Engineer: The target is an osmotin-like protein from flowering plants, and the binder is a nanobody, numbered sequentially rather than by an antibody scheme.

Target sequence: MAKTTSPLTAVSLVDGFNVPMTVTPHEGKGQCPVVGCRADLLATCPERLQLRSPHGHGPVIACKSGCEAFGTDELCCRNHYNSPQTCRASSYSEFFKHSCPSTFTYAHDNPSLMHECSSPRELKVIFCH

Starting nanobody sequence: EVQLVESGGGLVQPGGSLRLSCTTSTSISLYDSVGWYRQAPGKQRELVASISYTGSTDYADSMKGRFTISRDNARNTVFLEMNNLTTEDTAVYYCNAKIKGGGGGSLDYWGQGTQVTVSS

Modelled complex:
Amino acid sequence: MAKTTSPLTAVSLVDGFNVPMTVTPHEGKGQCPVVGCRADLLATCPERLQLRSPHGHGPVIACKSGCEAFGTDELCCRNHYNSPQTCRASSYSEFFKHSCPSTFTYAHDNPSLMHECSSPRELKVIFCH
Amino acid sequence: EVQLVESGGGLVQPGGSLRLSCTTSTSISLYDSVGWYRQAPGKQRELVASISYTGSTDYADSMKGRFTISRDNARNTVFLEMNNLTTEDTAVYYCNAKIKGGGGGSLDYWGQGTQVTVSS
């Protein structure tokens, strides 16, 4: 028999940010909080994480993660750093965490940020509050 | 967690030299700049020198010519060579690592400081 798993909800900034987003489960059972990030992180995005358009000369259109910007094993939680004990918050993940504490900001972040919300009738996603 | 460890402070006679070191727990190339500030008793903390990830240096006007900042990325270490020291250079010297944000803000990390005392 295939294993049946409960639906899990989380919002992750591990791959970066482009717009504020929240997820609201309706009529689910278990832990069904509103999750996500209401802050506009593009305004404060660290300079070296900024993605600009057009061709790097225009406005900031996204805020890369430290992993995306630098590609190191430590920032990406790869190889030697692929465990909760060896991959910790960085200066760059801390930037996202400070503004959006209920999101994953690096690959081995706290698993309690993931919620077991079963059988919601609706998952409402809101962008750009 | 970011840790900055200073070393090389101590007591030195006027006209002497010291070399301060700051070792970071992460790659120094990940910061926009790493540098040195100092604070004498009763005075505000002031910039001494900083070096950016591209190698650009910035010195306070009063330190130009006497102090040299450099870095060794392989050892995650930034150095401050201080020459021709005077009693006015007596202060606690703090290592600082900085990440620049949009809108003119920054995230700053500080070491615990190392005492430099210039006295006969």

Where is the site?

Analyst: It spans the target's stretch from A43 to Q50, a patch around F70, E74 and L75, and a helical segment from S91 to F95. The nanobody reaches it mainly through CDR1 and CDR3. All the structures and binding effects here are computed, and none is measured.

Engineer: The first round changes I to T at position 99, in the binder's CDR3. What happens?

Analyst: The result is a far poorer predicted binder. I99 rests against the target's P46 and Y92, whereas the threonine variant has no reliable pose. Threonine is smaller and polar, so it probably covers those two rings less well. The starting design stays.

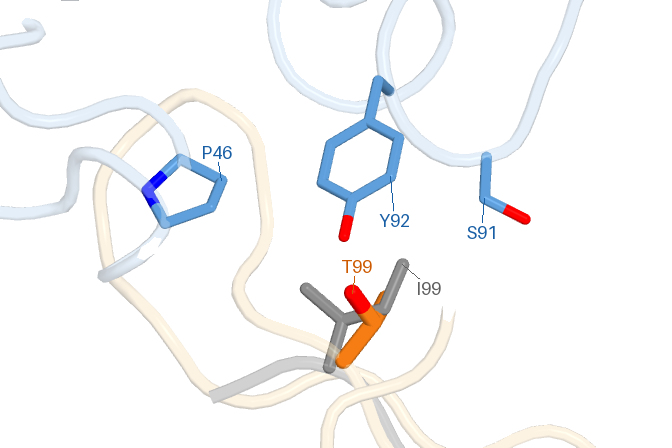
I to T at position 99, overlaid on the earlier pose near target P46, S91 and Y92, with the old side chain gray, the new one orange and target residues blue. Throughout, dashed lines are the polar contacts of just the one model drawn; some don't hold up in repeat predictions, and the text doesn't count them.

Engineer: What about D to W at position 32 in CDR1, Y to Q at 53 in CDR2, and G to H at 102 with G to W at 103 in CDR3?

Analyst: That combination is a much poorer predicted binder, with no trustworthy placement. Originally, binder D32 lies near the like-charged target E47, Y53 leans on target R48, G102 hydrogen-bonds backbone to backbone with target T44 and C45, and G103 grazes target A43. Bulky rings might crowd the loop, but no single edit can be blamed.

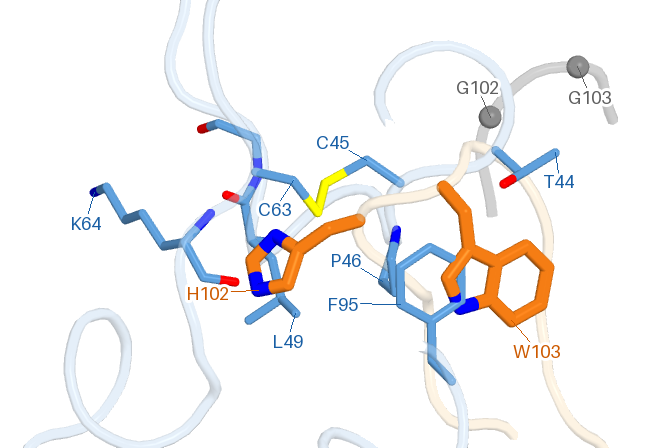
The G to H and G to W edits at positions 102 and 103, overlaid on the earlier pose near target T44, C45 and P46.

Engineer: And G to I at position 103 alone?

Analyst: It is a poorer predicted binder. Glycine hardly reaches the target's A43, while I103 forms a backbone hydrogen bond with it. That gain doesn't explain the decline, and the edit is dropped.

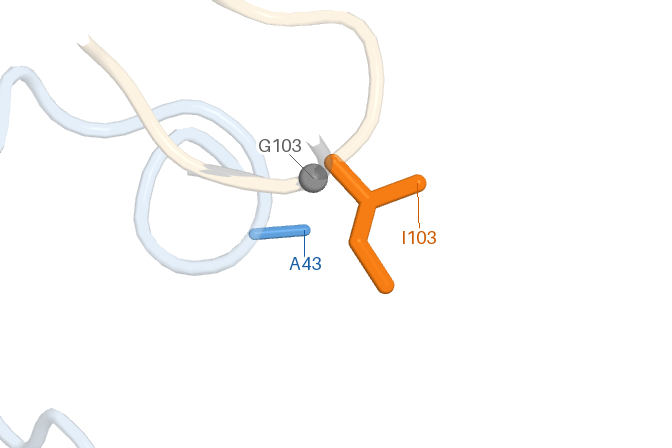
G to I at position 103, beside target A43.

Engineer: How does S to L at position 29, in CDR1, fare?

Analyst: As a predicted binder, it is about level with the start. Both residues hydrogen-bond to the target's R48 through their backbone, and the leucine side chain finds no partner. Serine stays.

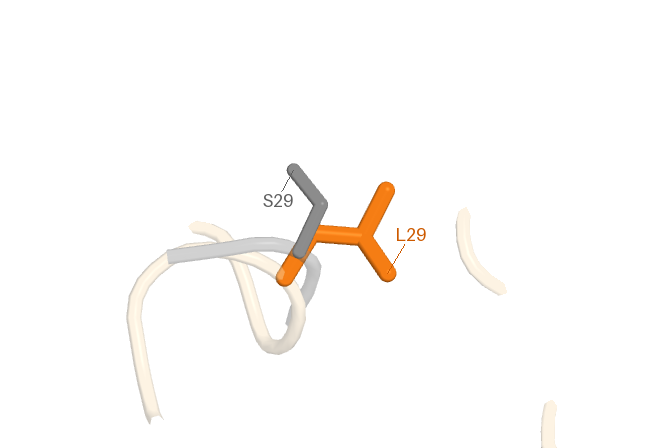
S to L at position 29, with no target residue close enough to be drawn.

Engineer: Next is G to T at position 101, in CDR3.

Analyst: This gives a better predicted binder and becomes the best design so far. Glycine only skims target residues T44 to E47, whereas threonine settles against P46. Binder D32 also stops lying close to target E47, though G102 loses its bond to target T44. Covering the proline ring plausibly helps, as may easing the repulsion between the acids.

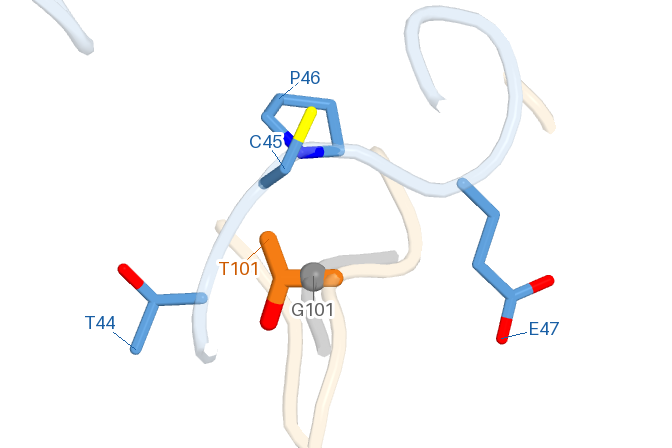
G to T at position 101, with target T44, C45, P46 and E47.

Engineer: With T101 carried forward, what does K to R at position 100 do?

Analyst: It is neither a better nor a poorer predicted binder. Lysine already lies along the target's E47 and shares a backbone hydrogen bond with it. Arginine keeps both contacts and adds a salt bridge, which may bring little because charged groups give up favorable contact with water to pair. Lysine stays.

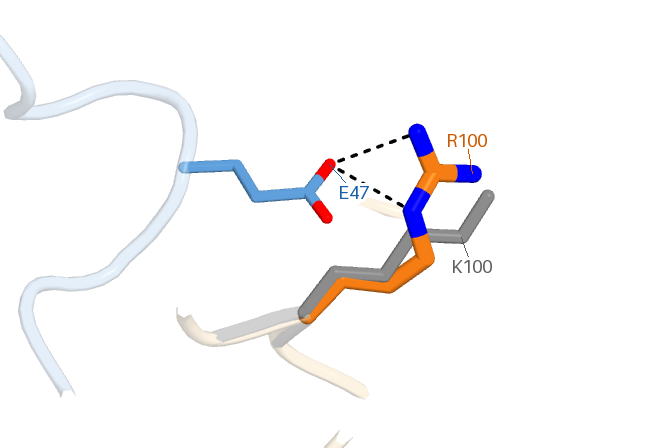
K to R at position 100, beside target E47.

Engineer: And G to R at position 103?

Analyst: The design is an equally good predicted binder, more or less. Arginine rests on the target's A43, which glycine only brushes, but so small a partner probably offers little surface to bury. The edit isn't kept.

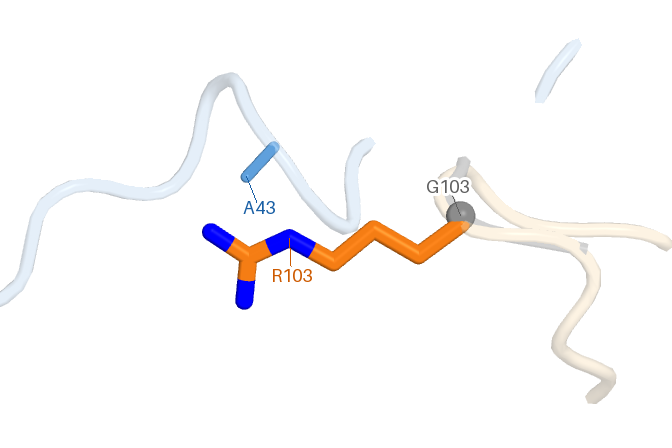
G to R at position 103, beside target A43.

Engineer: Suppose we combine L to M at position 30 in CDR1 with I to R at 99, K to Y at 100 and Y to Q at 109 in CDR3.

Analyst: That makes a far poorer predicted binder, without a dependable pose. Binder L30 had touched target F70 and L75, I99 target P46 and Y92, K100 target E47, and Y109 target S91. Putting a charge at the nonpolar contact of position 99 is a reasonable suspect, but these edits can't be separated.

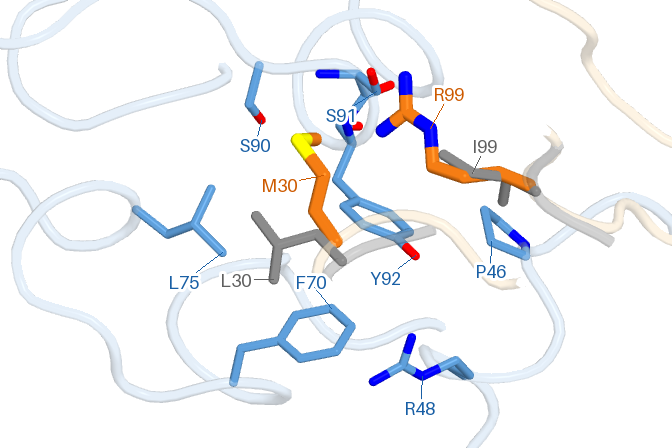
The I to R and L to M edits at positions 99 and 30, overlaid on the earlier pose near target P46, F70, L75 and Y92.

Engineer: What of L to Y at position 30, I to M at 99, K to H at 100 and T to Y at 101?

Analyst: It is a much poorer predicted binder than the best design so far. No convincing pose emerges. The edits alter binder L30's contact with target F70 and L75 and three consecutive residues facing target P46 and E47. The new rings may not fit, though the cause is unresolved.

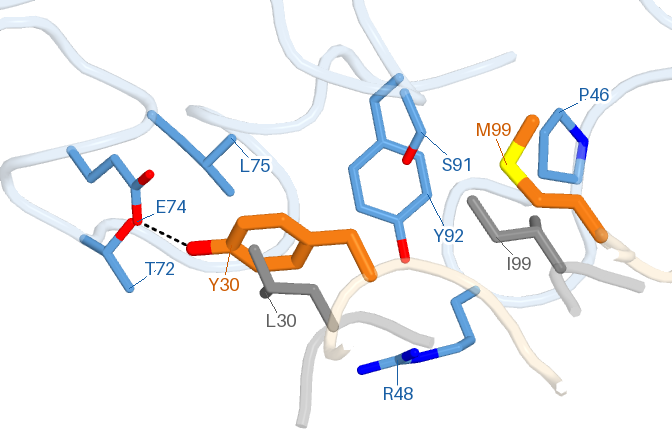
The L to Y and I to M edits at positions 30 and 99, near target P46, L75 and Y92.

Engineer: Now take L to I at position 30 and V to T at 34, both in CDR1, with T to L at 101 and G to L at 102.

Analyst: Together they yield a far poorer predicted binder, whose placement is uncertain. Binder L30 and T101 had made side-chain contacts, V34 had no steady target partner, and G102 had bonded to the backbone of target C45. Glycine permits backbone shapes that leucine disfavors, so position 102 could be responsible, but this round can't establish that.

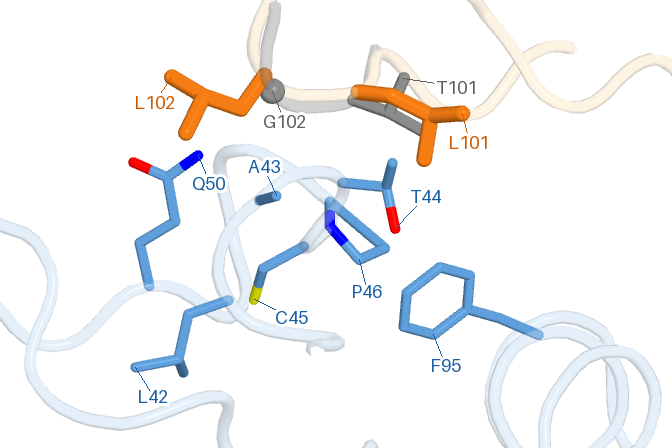
The G to L and T to L edits at positions 102 and 101, near target T44, C45, P46 and F95.

Engineer: What does L to I at position 30 do by itself?

Analyst: It leaves an essentially unchanged predicted binder. Isoleucine keeps the contact with target F70 and the backbone bond to Y92, while trading L75 for the side chain of Y92. Binder T26 also meets target E74. This looks like an even exchange of nonpolar contacts, and the design with only T101 stays.

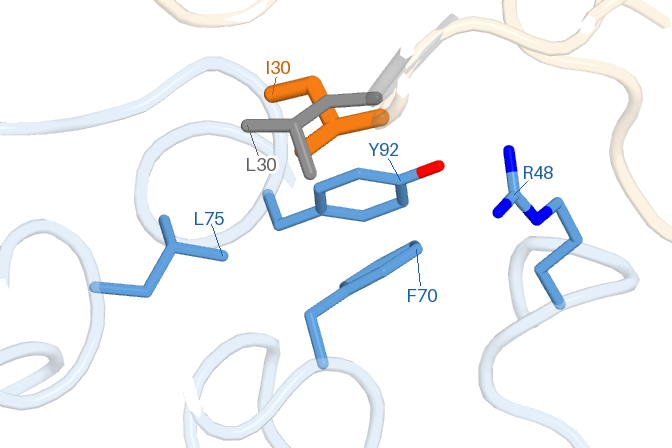
L to I at position 30, with target R48, F70, L75 and Y92.

Engineer: How about S to F at position 29, L to I at 30, T to L at 101 and G to R at 103?

Analyst: This is a better predicted binder, and all four edits enter the best design so far. F29 keeps the backbone bond to target R48 and adds contact with F70. I30 touches target F70 and Y92, L101 reaches beyond P46 to F95, and R103 rests on A43. Elsewhere, binder T26 hydrogen-bonds to target E74, Y31 lies against S91, and D32 is near E47 again.

Engineer: Which edits account for that?

Analyst: None is isolated as the cause. I30 and R103 were each neutral alone, so the added hydrophobic contacts of F29 and L101 are plausible contributors. Since I30 and L101 are tolerated here, suspicion in their earlier combination shifts toward T34 or L102.

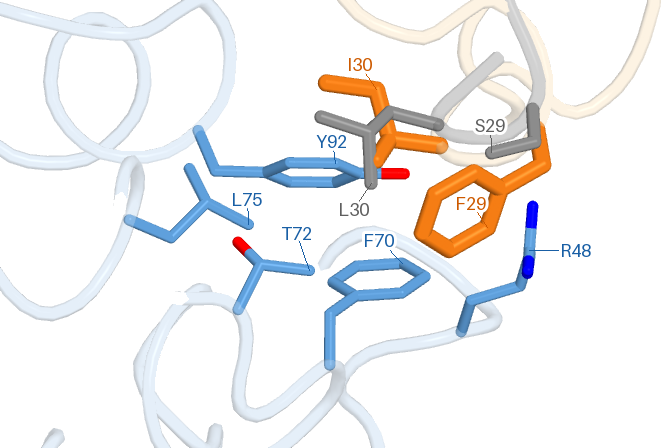
The L to I and S to F edits at positions 30 and 29, with target R48, F70, L75 and Y92.

Engineer: From that design, what happens with Y to R at position 31, in CDR1?

Analyst: It becomes a far poorer predicted binder. Arginine retains the hydrogen bonds to target R48 and S91 but loses tyrosine's snug contact with S91. Binder T26 also loses its bond to target E74, and D32 its contact with R48. The ring may help seat CDR1, and a positive charge near target R48 may be unwelcome. Tyrosine stays.

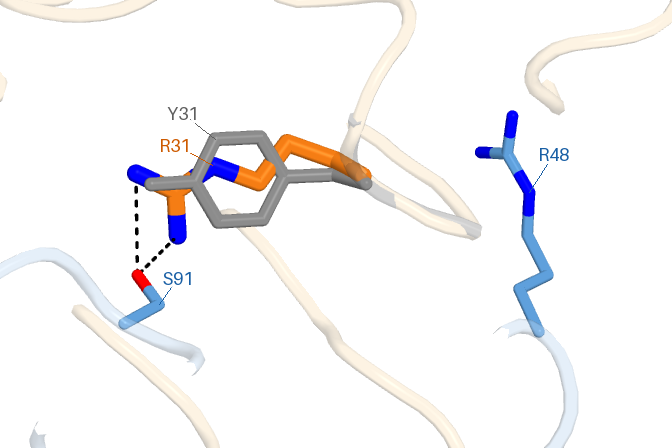
Y to R at position 31, with target R48 and S91.

Engineer: Consider F to A at position 29, I to V at 30, D to S at 32 and I to F at 99.

Analyst: The outcome is a much poorer predicted binder, lacking a credible pose. Three side chains shrink where the binder had touched target F70, Y92 and R48, while position 99 grows where it had met P46, S91 and Y92. Lost contact, crowding or both could be responsible.

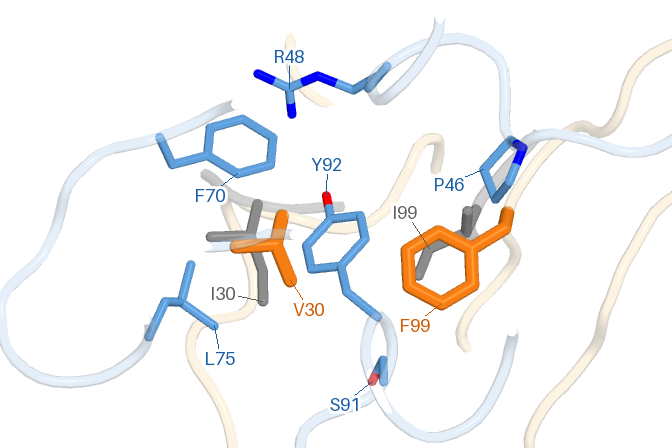
The I to V and I to F edits at positions 30 and 99, near target P46, F70, S91 and Y92.

Engineer: And K to D at position 100?

Analyst: That edit alone produces a far poorer predicted binder. Lysine's contact and backbone bond with target E47 give way to no reliable pose. Aspartate is short and would put a negative charge beside that glutamate. As arginine was tolerated earlier, the position seems to suit a long, positive side chain.

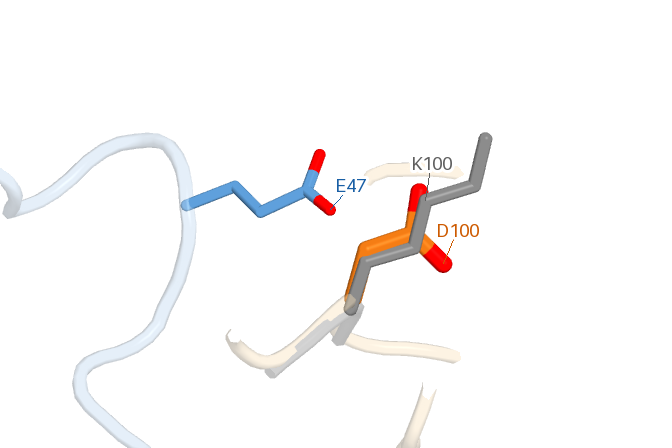
K to D at position 100, beside target E47.

Engineer: What about L to I at position 101?

Analyst: Isoleucine makes it a poorer predicted binder. It keeps target P46 but touches T44 instead of F95. Binder V2 and L107 gain contacts with target S91 and F95, while T26, I30 and D32 lose theirs with E74, F70 and R48. Branching nearer the backbone may shorten the reach toward F95 and shift the binder. Leucine stays.

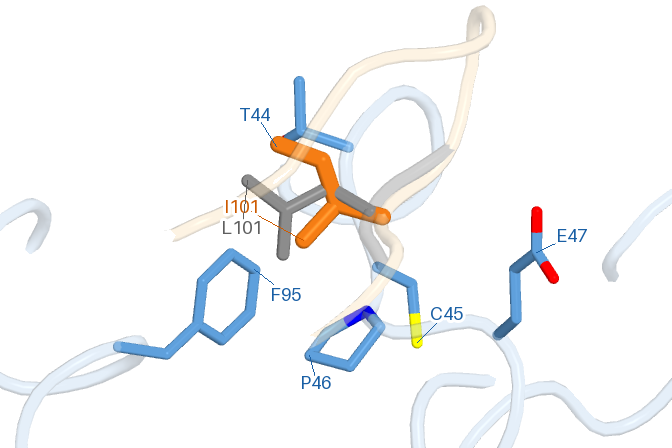
L to I at position 101, with target T44, P46 and F95.

Engineer: Then take F to G at position 29, Y to M at 31, L to Y at 101 and, also in CDR3, L to P at 107.

Analyst: This is a far poorer predicted binder, and its pose is unresolved. CDR1 loses the rings that met target F70 and S91, and a larger residue replaces the leucine against P46 and F95. L107 only grazed target S91 and F95, but proline could reshape its loop. Any of these might contribute.

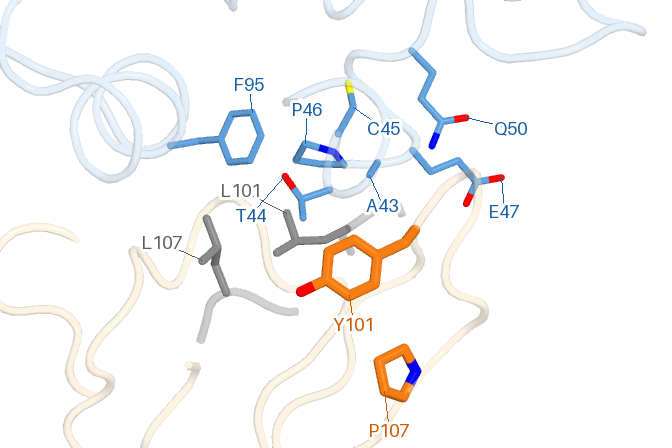
The L to Y and L to P edits at positions 101 and 107, near target P46, E47 and F95.

Engineer: Which design is best overall?

Analyst: The one carrying F29, I30, L101 and R103. It is a far better predicted binder than the start, though its modelled interface is only moderately certain.

Final nanobody sequence: EVQLVESGGGLVQPGGSLRLSCTTSTSIFIYDSVGWYRQAPGKQRELVASISYTGSTDYADSMKGRFTISRDNARNTVFLEMNNLTTEDTAVYYCNAKIKLGRGGSLDYWGQGTQVTVSS

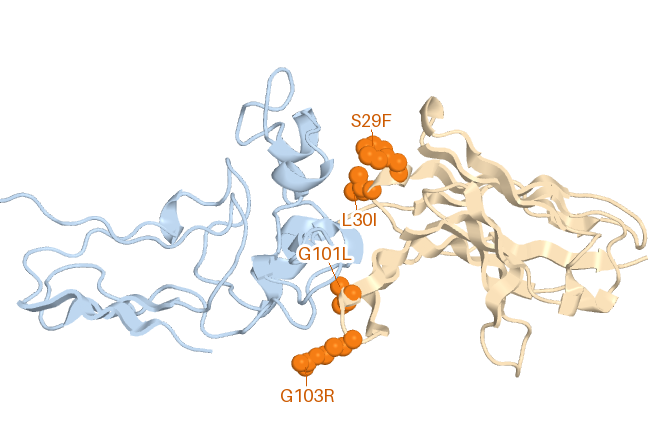
The whole final complex, with the target pale blue, the binder pale orange and side chains that differ from the start as orange spheres.

Engineer: So what does this target want from a binder?

Analyst: The predictions favor well-fitted hydrophobic side chains around a set of backbone hydrogen bonds. In CDR3, that means isoleucine at 99 against target P46 and Y92, lysine or arginine at 100 along E47, and leucine at 101 reaching P46 and F95. G102 bonds to the target backbone and seems worth keeping, although it was never changed alone. In CDR1, they favor tyrosine at 31 against target S91, leucine or isoleucine at 30 near F70, and possibly phenylalanine at 29.

They disfavor threonine at 99, aspartate at 100, arginine at 31, isoleucine at 103 and isoleucine in place of L101, as well as changing several of the residues from 99 to 102 at once. An extra salt bridge or hydrogen bond does not by itself make a better predicted binder here.